# Designing a minibinder against a glutathione S-transferase: reading the interface trial by trial

The residue that gives this site its character is a phenylalanine, exposed on a helix with a second phenylalanine one turn away and a third close by on a loop. Around this greasy patch lie charged residues of both signs, so a binder has to bury oily side chains and still satisfy its polar neighbours.

The target is a glutathione S-transferase from Sporadotrichida, a member of the enzyme family that attaches glutathione to other molecules. The binder is a 78-residue, three-helix minibinder. Structures and outcomes here all come from computational prediction, not measurement, and real binding may differ.

Target sequence: MKLYYFDIYGRAESIRILAAHAKLELTNEYITGEKLGEMKAAGLLEFGQVPMLEVDGKKLVQSWAILRYLGRQHGYYPSDAETAWKIDSTIDACEDYLNNYFKYQFEKDEEKKKALWENFTKFLPNWLAAIEKRLINNESQNYLVGSKATIADFALGLIGFNCLLNEANPSYADTLPFIEKHEVLKAYATHWKTELGDYLASRPQPRPF

Starting binder: GGSSALDEFAKLFEILIKKVTNIEQVEELLRKLDENADEVYDIITENGFNENDFFLLFYNVDKFERKLRKLLERFKKQ

Structure prediction before any mutation:
């Protein structure tokens, strides 16, 4: 498989995590703005954005849809309605995190940025508590859903390894205190650091997200 | 639109970083990095929000800042 994206973790990281966990061969085709513009002009990007995954003669776009496609193929995305809902609602919660955090991170106006940070610090405790409650109520506290890895774990892995647990992330020191009381979530994070240890050690670093 | 400004920004700083030879030039280039990043930010925001453009801008700023700070450390040892 060939993954077209920037040389960052970003939106592509859950796809990379899945490939590492499933021991799939994934080639990163790192692109710049020039290449992005060329790909857009050539009609290679259905919605004008990357990541794009080239697999089996297909050019798949939309990072969460790509994750679901691969999850279905490799046994990480079961089709029963309740399990799929638990997985999908976790991915939607991860999207909520990304929207709230990057709205703040990408703001340059100091007064607006301060207000966005205040909003994010109200969002984050509730989000962490909800994710941890799912782990507490699950049959295994090493997985967000069921007793095996699902794409819910890879989506949450993106949030953790790009942002909350990434020492190179600009907000790492400021968000760390919010995590400290969440013992079950921290144990979950430790499990996944071990499970993905070779991948995490070998990935390009430092990257801010 | 913003893709062109992002590419020009990246190309410019790849060249400028290779030409610095002293502490004062590194410090000037760090200041110029902030100023040029602000200009590109304004261009991409005027064209509407595009997450790819923002990730690319902030990644390049981080990359160039890290390179310049390593050069600064090296020159301070001279």
């Amino acid at each position: 498989m060939k993954l077209y994206y920037f040389d960052i973790y970003g939106r592509a990281e859950s796809i990379r995590i899945l490939a590492a966990h499933a021991k799939l061969e994934l080639t990163n085709e790192y692109i710049t703005g020039e290449k992005l513009g060329e790909m857009k002009a050539a009609g290679l990007l259905e919605f004008g954005q990357v990541p794009m995954l080239e697999v089996d003669g297909k050019k798949l776009v939309q990072s969460w849809a790509i994750l679901r496609y691969l999850g279905r193929q490799h046994g990480y995305y079961p089709s029963d309605a309740e399990t799929a809902w638990k997985i999908d609602s976790t991915i939607d919660a991860c999207e909520d995190y990304l929207n709230n955090y990057f709205k703040y991170q990408f703001e340059k106006d100091e007064e607006k940025k301060k207000a966005l940070w205040e909003n994010f610090t109200k969002f984050l405790p509730n989000w962490l508590a909800a994710i941890e409650k799912r782990l507490i109520n699950n049959e295994s506290q090493n997985y967000l859903v069921g007793s095996k890895a699902t794409i819910a774990d890879f989506a949450l892995g993106l949030i953790g390894f790009n942002c909350l647990l990434n020492e190179a992330n600009p907000s790492y020191a400021d968000t760390l205190p919010f995590i400290e009381k969440h013992e079950v979530l921290k144990a979950y994070a430790t499990h996944w650091k071990t499970e993905l240890g070779d991948y995490l050690a070998s990935r390009p670093q430092p990257r801010p997200f | 639109g913003g893709s062109s400004a992002l590419d020009e920004f990246a190309k410019l700083f790849e060249i400028l970083i290779k030409k610095v030879t002293n502490i004062e030039q590194v410090e000037e280039l760090l200041r110029k990095l902030d100023e040029n990043a602000d200009e590109v930010y304004d261009i991409i925001t005027e064209n509407g929000f595009n997450e790819n453009d923002f990730f690319l801008l902030f990644y390049n700023v981080d990359k160039f800042e890290r390179k310049l700070r390593k050069l600064l450390e090296r020159f301070k040892k001279q």

The central phenylalanine is the target's F106, with F102 and F209 beside it. In the starting model, binder residues F54, F55 and F58 on helix 3 all touch F106. On helix 1, binder D7 hydrogen-bonds to the backbone of the target's G33 and E34. Binder N52 does the same with the backbone of V50, and binder E51 forms a salt bridge with R11. All mutations below are in the binder, and each trial is compared with the reference, the best design so far.

## Trial 1: D53L/F58M

Both positions are on helix 3. D53 has no steady contact with the target, while F58 lies against the target's F106 and F209.

Predicted affinity is higher, and the double mutant becomes the reference. L53 now lightly touches the target's L36, and M58 keeps both phenylalanines while adding F102 and Q105. Elsewhere, binder K11 loses its salt bridge with E34, and D42 replaces D38 as the partner of K108. A likely reason is the extra nonpolar contact, though the two mutations aren't separated.

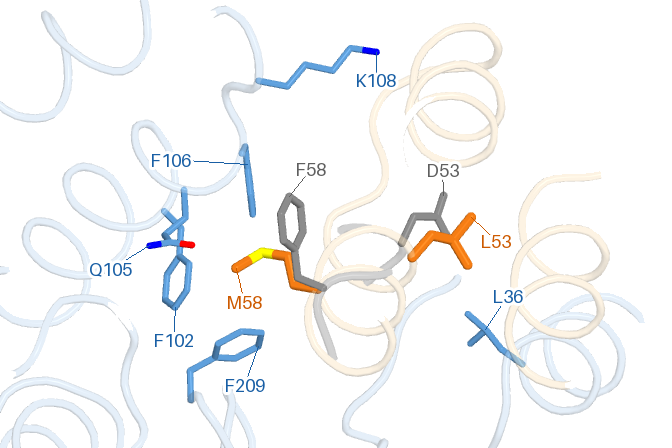
Close-up of D53L and F58M, with the old side chains in gray, the new ones in orange and target residues, including L36, F102, Q105, F106 and F209, in blue. Each close-up shows one of several predicted models, with close polar atoms joined by dashes; the text follows the consensus of the predictions, so the two can differ.

## Trial 2: S3G/R66Y

S3, near the start of helix 1, hydrogen-bonds to the backbone of the target's G33. R66, late in helix 3, does the same with the backbone of A168.

The pair is carried forward: its predicted affinity is higher than the reference's. G3 only grazes G33 and E34, but Y66 lies against the target's A168 and P206. Binder D7 also reaches T32, and N52 reaches L36. The tyrosine ring probably suits the nonpolar surface of A168 and P206, but this trial can't say how much each mutation contributes.

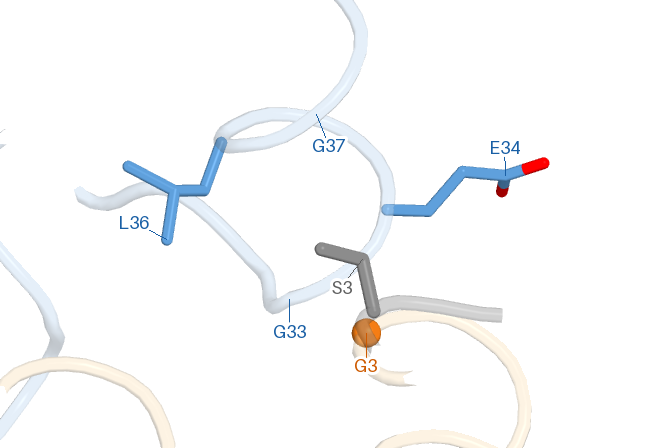
Close-up of S3G, with target residues G33, E34, L36 and G37.

## Trial 3: G3A

This mutation adds a single methyl group at position 3, where the glycine just grazes the target's G33 and E34.

Here predicted affinity is lower, so the reference stays as it was. A3 does press against G33, yet binder D7 loses both its hydrogen bond to T32 and its packing there. The small gain in contact may come at the expense of a better one next door.

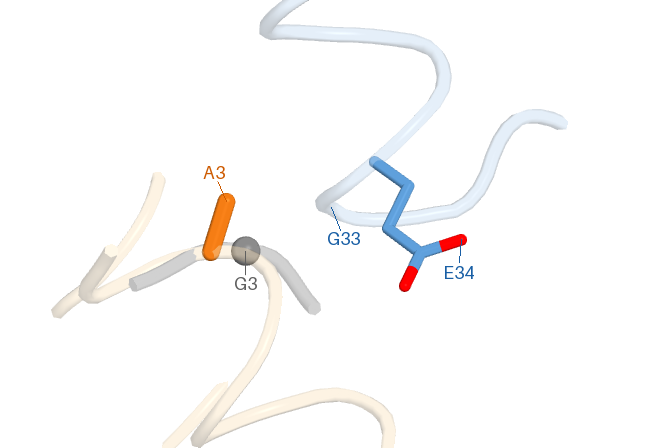
Close-up of G3A, with target residues G33 and E34.

## Trial 4: F54Q/Y66F

F54 sits on the target's F106, and Y66 on A168 and P206. One mutation swaps a ring for an amide; the other removes only a hydroxyl.

Predicted affinity is about level with the reference, which is kept. Q54 still touches F106, and F66 still covers A168 and P206. Binder F55 trades R11 for I8 and G10. The preserved contacts fit a neutral result, although two small opposing effects could also cancel.

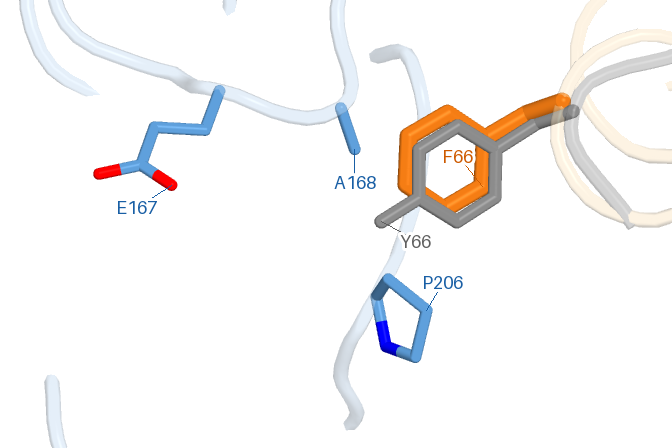
Close-up of Y66F, with target residues E167, A168 and P206.

## Trial 5: N52K

N52 is on helix 3, against the target's F6, L36 and Q49, and its side chain hydrogen-bonds to the backbone of V50.

With lysine there, predicted affinity is far lower, and the mutation is dropped. The model no longer settles on a placement for the binder, so there are no new contacts to read. Lysine is longer and carries a charge, which probably makes it a poor stand-in for a compact, neutral amide at this spot. As the only mutation in the trial, N52K takes the full blame.

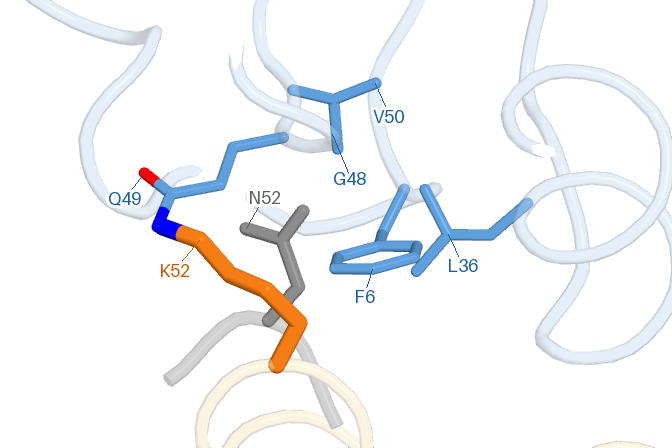
Close-up of N52K, with target residues F6, L36, G48, Q49 and V50.

## Trial 6: F55M/L56F

F55 touches the target's R11, F102, F106 and F209, and its neighbour L56 touches F6. Both mutations exchange one nonpolar side chain for another.

There is no real change in predicted affinity, and the reference stands. M55 gives up F106 but picks up I8, while F56 holds F6 and also reaches I8. The patch seems to accept different nonpolar shapes here, at least in this combination.

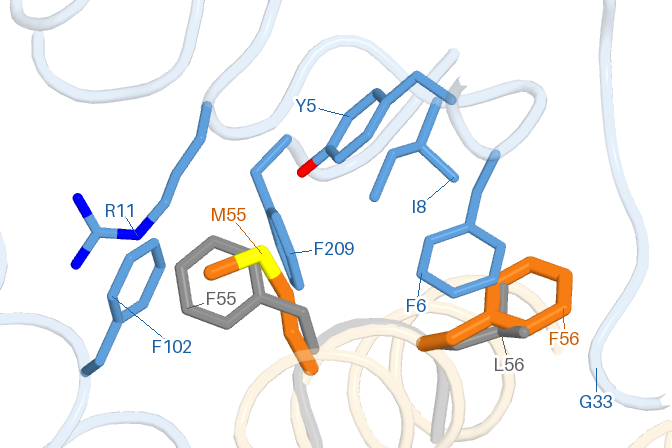
Close-up of F55M and L56F, with target residues including F6, I8, R11, F102 and F209.

## Trial 7: D7Q/F54I

D7 hydrogen-bonds to the target's T32 and to the backbone of G33 and E34, despite sitting near E34's like charge. F54 again lies on F106.

Predicted affinity is much lower, so neither mutation is kept. Q7 still hydrogen-bonds to T32 and now to E34, but the bonds to the backbone are gone. I54 stays on F106. Losing those backbone bonds is the likelier cause, though F54I can't be cleared.

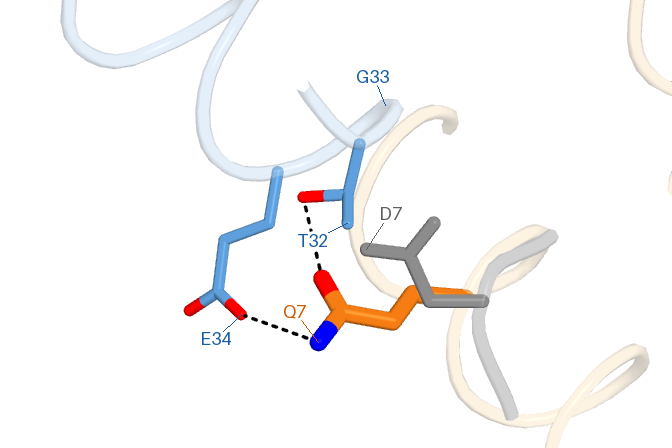
Close-up of D7Q, with target residues T32, G33 and E34.

## Trial 8: D7N/Y59L

The D7 contacts are those just described. Y59, on helix 3, covers the target's I8, R207, P208 and F209.

The reference survives again, because this pair's predicted affinity is far lower. N7 finds no steady contact, and L59 turns to F6 and I8, leaving R207, P208 and F209 uncovered by this side chain. Asparagine has D7's shape without its charge, so the charge may matter, but the loss of the tyrosine ring is an equally plausible culprit.

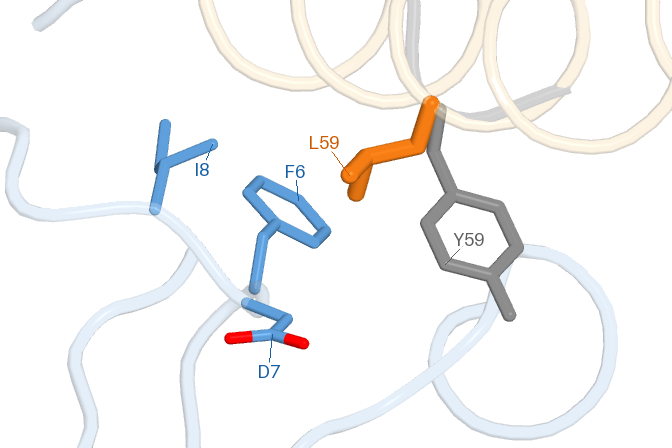
Close-up of Y59L, with the old binder laid onto the new pose and target residues F6, D7 and I8.

## Trial 9: E51R

E51, at the start of helix 3, forms a salt bridge with the target's R11. The mutation reverses its charge.

Predicted affinity is higher, and E51R joins the reference. That is surprising, since R51 now sits near R11 with the same charge and the salt bridge is gone. Elsewhere, binder D38 regains its salt bridge with K108, and F55 moves from R11 to I8 and G10. These shifts may help, but the contacts don't really explain the gain.

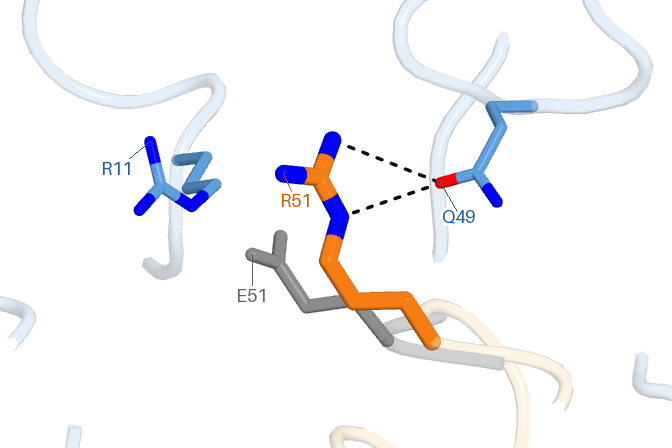
Close-up of E51R, with target residues R11 and Q49.

## Trial 10: N50Y/Y59Q

N50, in the loop before helix 3, only brushes the target's L36 and K40. Y59 covers I8, R207, P208 and F209.

The result is a large drop in predicted affinity, and the reference is unchanged. No reliable placement emerges, so new contacts can't be compared. Glutamine lacks the aromatic ring that covered the loop, and tyrosine is much bulkier than asparagine; either could be responsible.

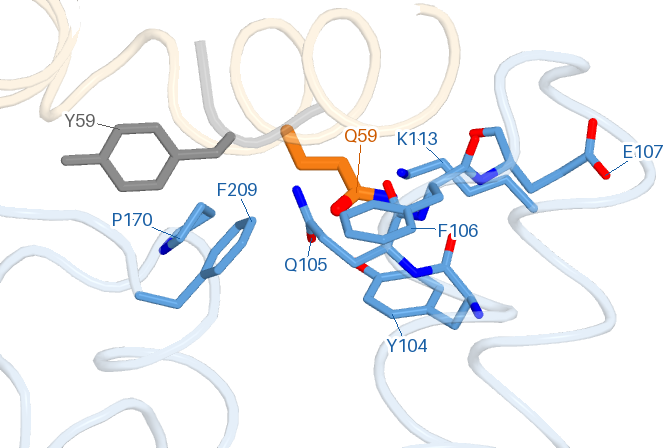
Close-up of Y59Q, with the variant laid onto the earlier design's pose and target residues including F106, P170 and F209.

## Trial 11: F54L/Y66F

F54 rests on the target's F106, and Y66 on A168 and P206.

This time predicted affinity is lower, and the reference holds. L54 scarcely reaches F106, F66 keeps P206 but not A168, and binder D62 loses F209. Y66F was tolerated alongside F54Q, so the thinner contact from L54 is a reasonable suspect, though the reference has changed since then.

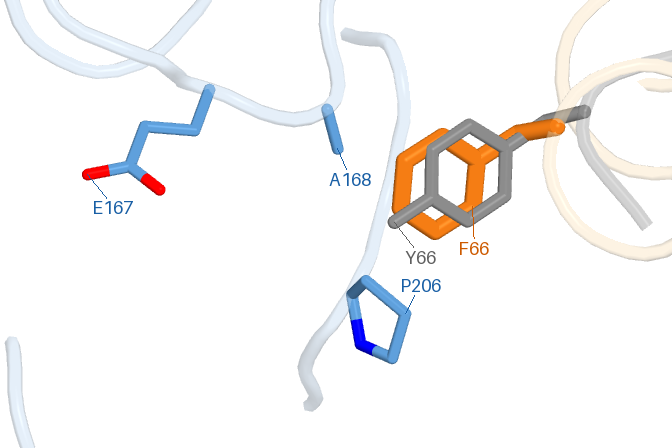
Close-up of Y66F, with target residues E167, A168 and P206.

## Trial 12: F55I/Y59H

F55 now touches the target's I8, G10, F102, F106 and F209. Y59 keeps its four contacts around the loop.

Predicted affinity is essentially unchanged, so the reference remains. H59 holds all four of the tyrosine's contacts, probably because it is also an aromatic ring. I55 keeps only F106, and the contacts don't show why that loss costs so little.

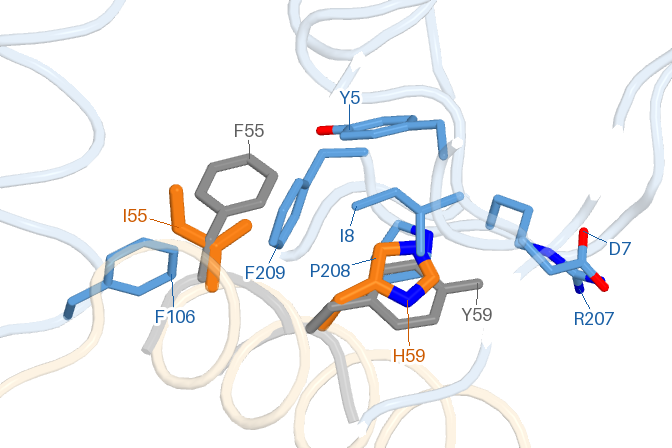
Close-up of F55I and Y59H, with target residues including I8, F106, R207, P208 and F209.

## Trial 13: N50D

The mutation gives N50, which brushes the target's L36 and K40, a negative charge.

Predicted affinity is far lower, and asparagine stays. D50 has no steady contact with the target. A negative charge near K40 might have been expected to help, and the contacts don't explain why it doesn't.

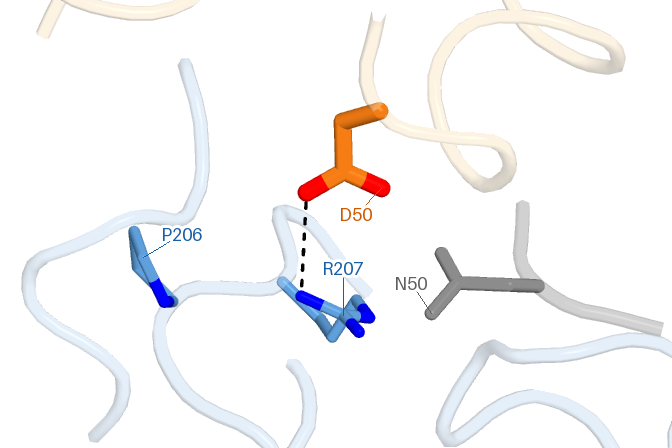
Close-up of N50D, with the old binder laid onto the new pose and target residues P206 and R207.

## Trial 14: D34V/D38E

Both aspartates are on helix 2 near the target's K108. D34 barely reaches it, while D38 forms a salt bridge with it.

The reference is kept, as predicted affinity is lower. V34 touches nothing steadily, and E38 rests against K108 without the salt bridge. Binder Y59 gains a hydrogen bond to R207, but D7 loses its packing on T32. Weaker charge pairing with K108 is the likely reason.

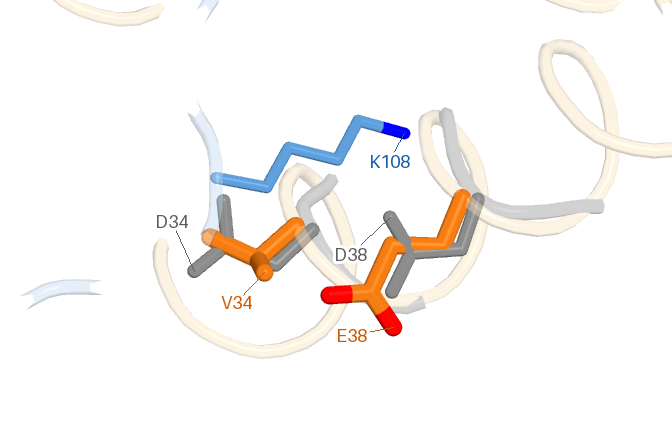
Close-up of D34V and D38E, with target residue K108.

## Trial 15: F55I/Y66S

F55 spans the target's I8, G10, F102, F106 and F209, and Y66 covers A168 and P206.

Neither mutation is adopted: predicted affinity is far lower, and the binder has no dependable placement. F55I was tolerated beside Y59H, so suspicion falls on Y66S, which replaces a broad ring with a small polar group. The pair alone doesn't prove it.

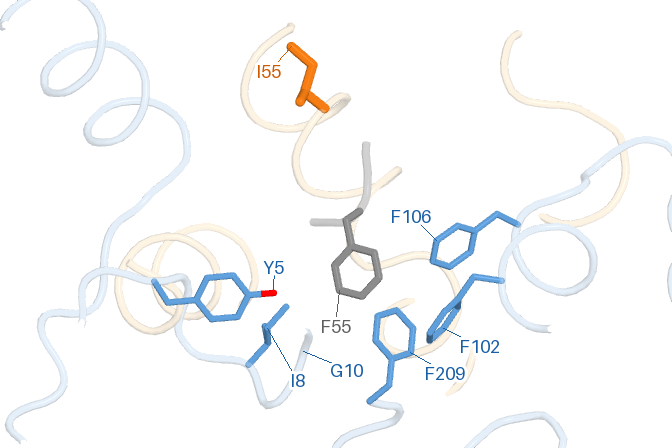
Close-up of F55I, with the variant laid onto the earlier design's pose and target residues including I8, G10, F102, F106 and F209.

## Trial 16: R51H/L53V

R51 sits near the target's R11, and L53 packs against G33 and L36.

Predicted affinity is much lower, again without a trustworthy placement, and the reference stays. Valine is smaller than leucine and may fill the space by L36 less well, but R51H could matter just as much.

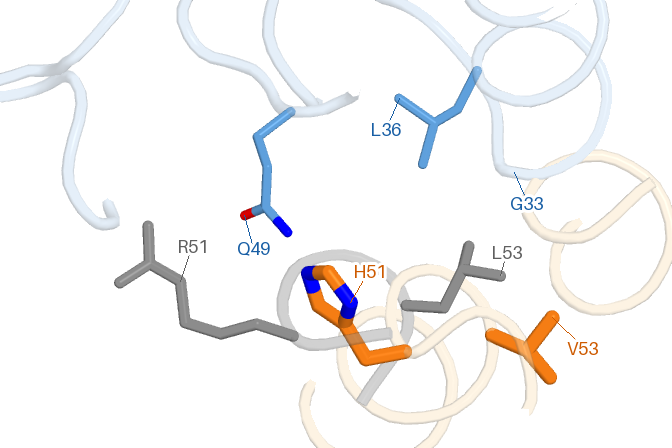
Close-up of R51H and L53V, with target residues G33, L36 and Q49.

## The final design

The best design is the reference set in Trial 9, which carries S3G, E51R, D53L, F58M and R66Y. Its predicted affinity is much higher than the starting binder's, and its interface is modelled with confidence.

Final binder: GGGSALDEFAKLFEILIKKVTNIEQVEELLRKLDENADEVYDIITENGFNRNLFFLLMYNVDKFEYKLRKLLERFKKQ

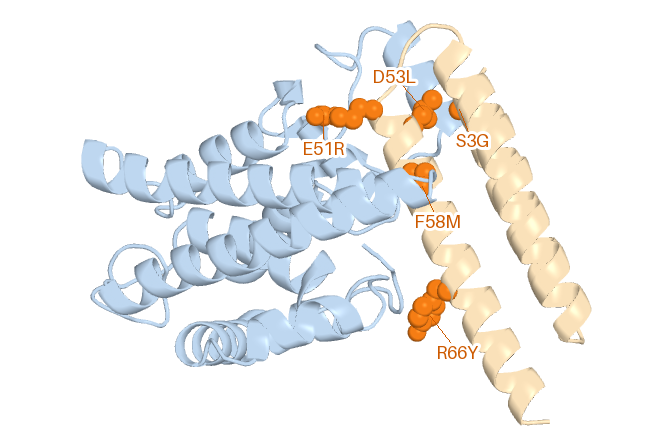
The whole final complex, with the target in pale blue, the binder in pale orange and the side chains that differ from the start as orange spheres.

## What this target wants from a binder

The predictions favor a helix that lays nonpolar side chains over the target's F102, F106 and F209. Position 55 tolerates methionine or isoleucine in some combinations, and methionine at 58 came in with a gain. At 54, glutamine passes in one pair, while leucine and isoleucine appear only in pairs that do worse.

At the edges of the patch, aromatic rings look best. Position 59 accepts histidine in place of tyrosine, whereas leucine and glutamine both appear in failing pairs. Position 66 favors tyrosine or phenylalanine against A168 and P206, with serine a doubtful choice.

The polar anchors leave less room. N52 is the clearest: keep the asparagine that bonds to V50's backbone, and avoid lysine. Aspartate at 7 is also worth keeping, since glutamine and asparagine both accompany large losses, though never alone. Aspartate at 38 suits K108 better than glutamate appears to, with the caveat that D34 changed too.

Small changes can also hurt. Position 3 favors glycine over alanine, and position 50 favors asparagine over aspartate. Leucine at 53 looks like a sound nonpolar partner for L36. Arginine at 51 is favored over glutamate despite facing R11, a reminder that matching charges by eye doesn't always predict the ranking.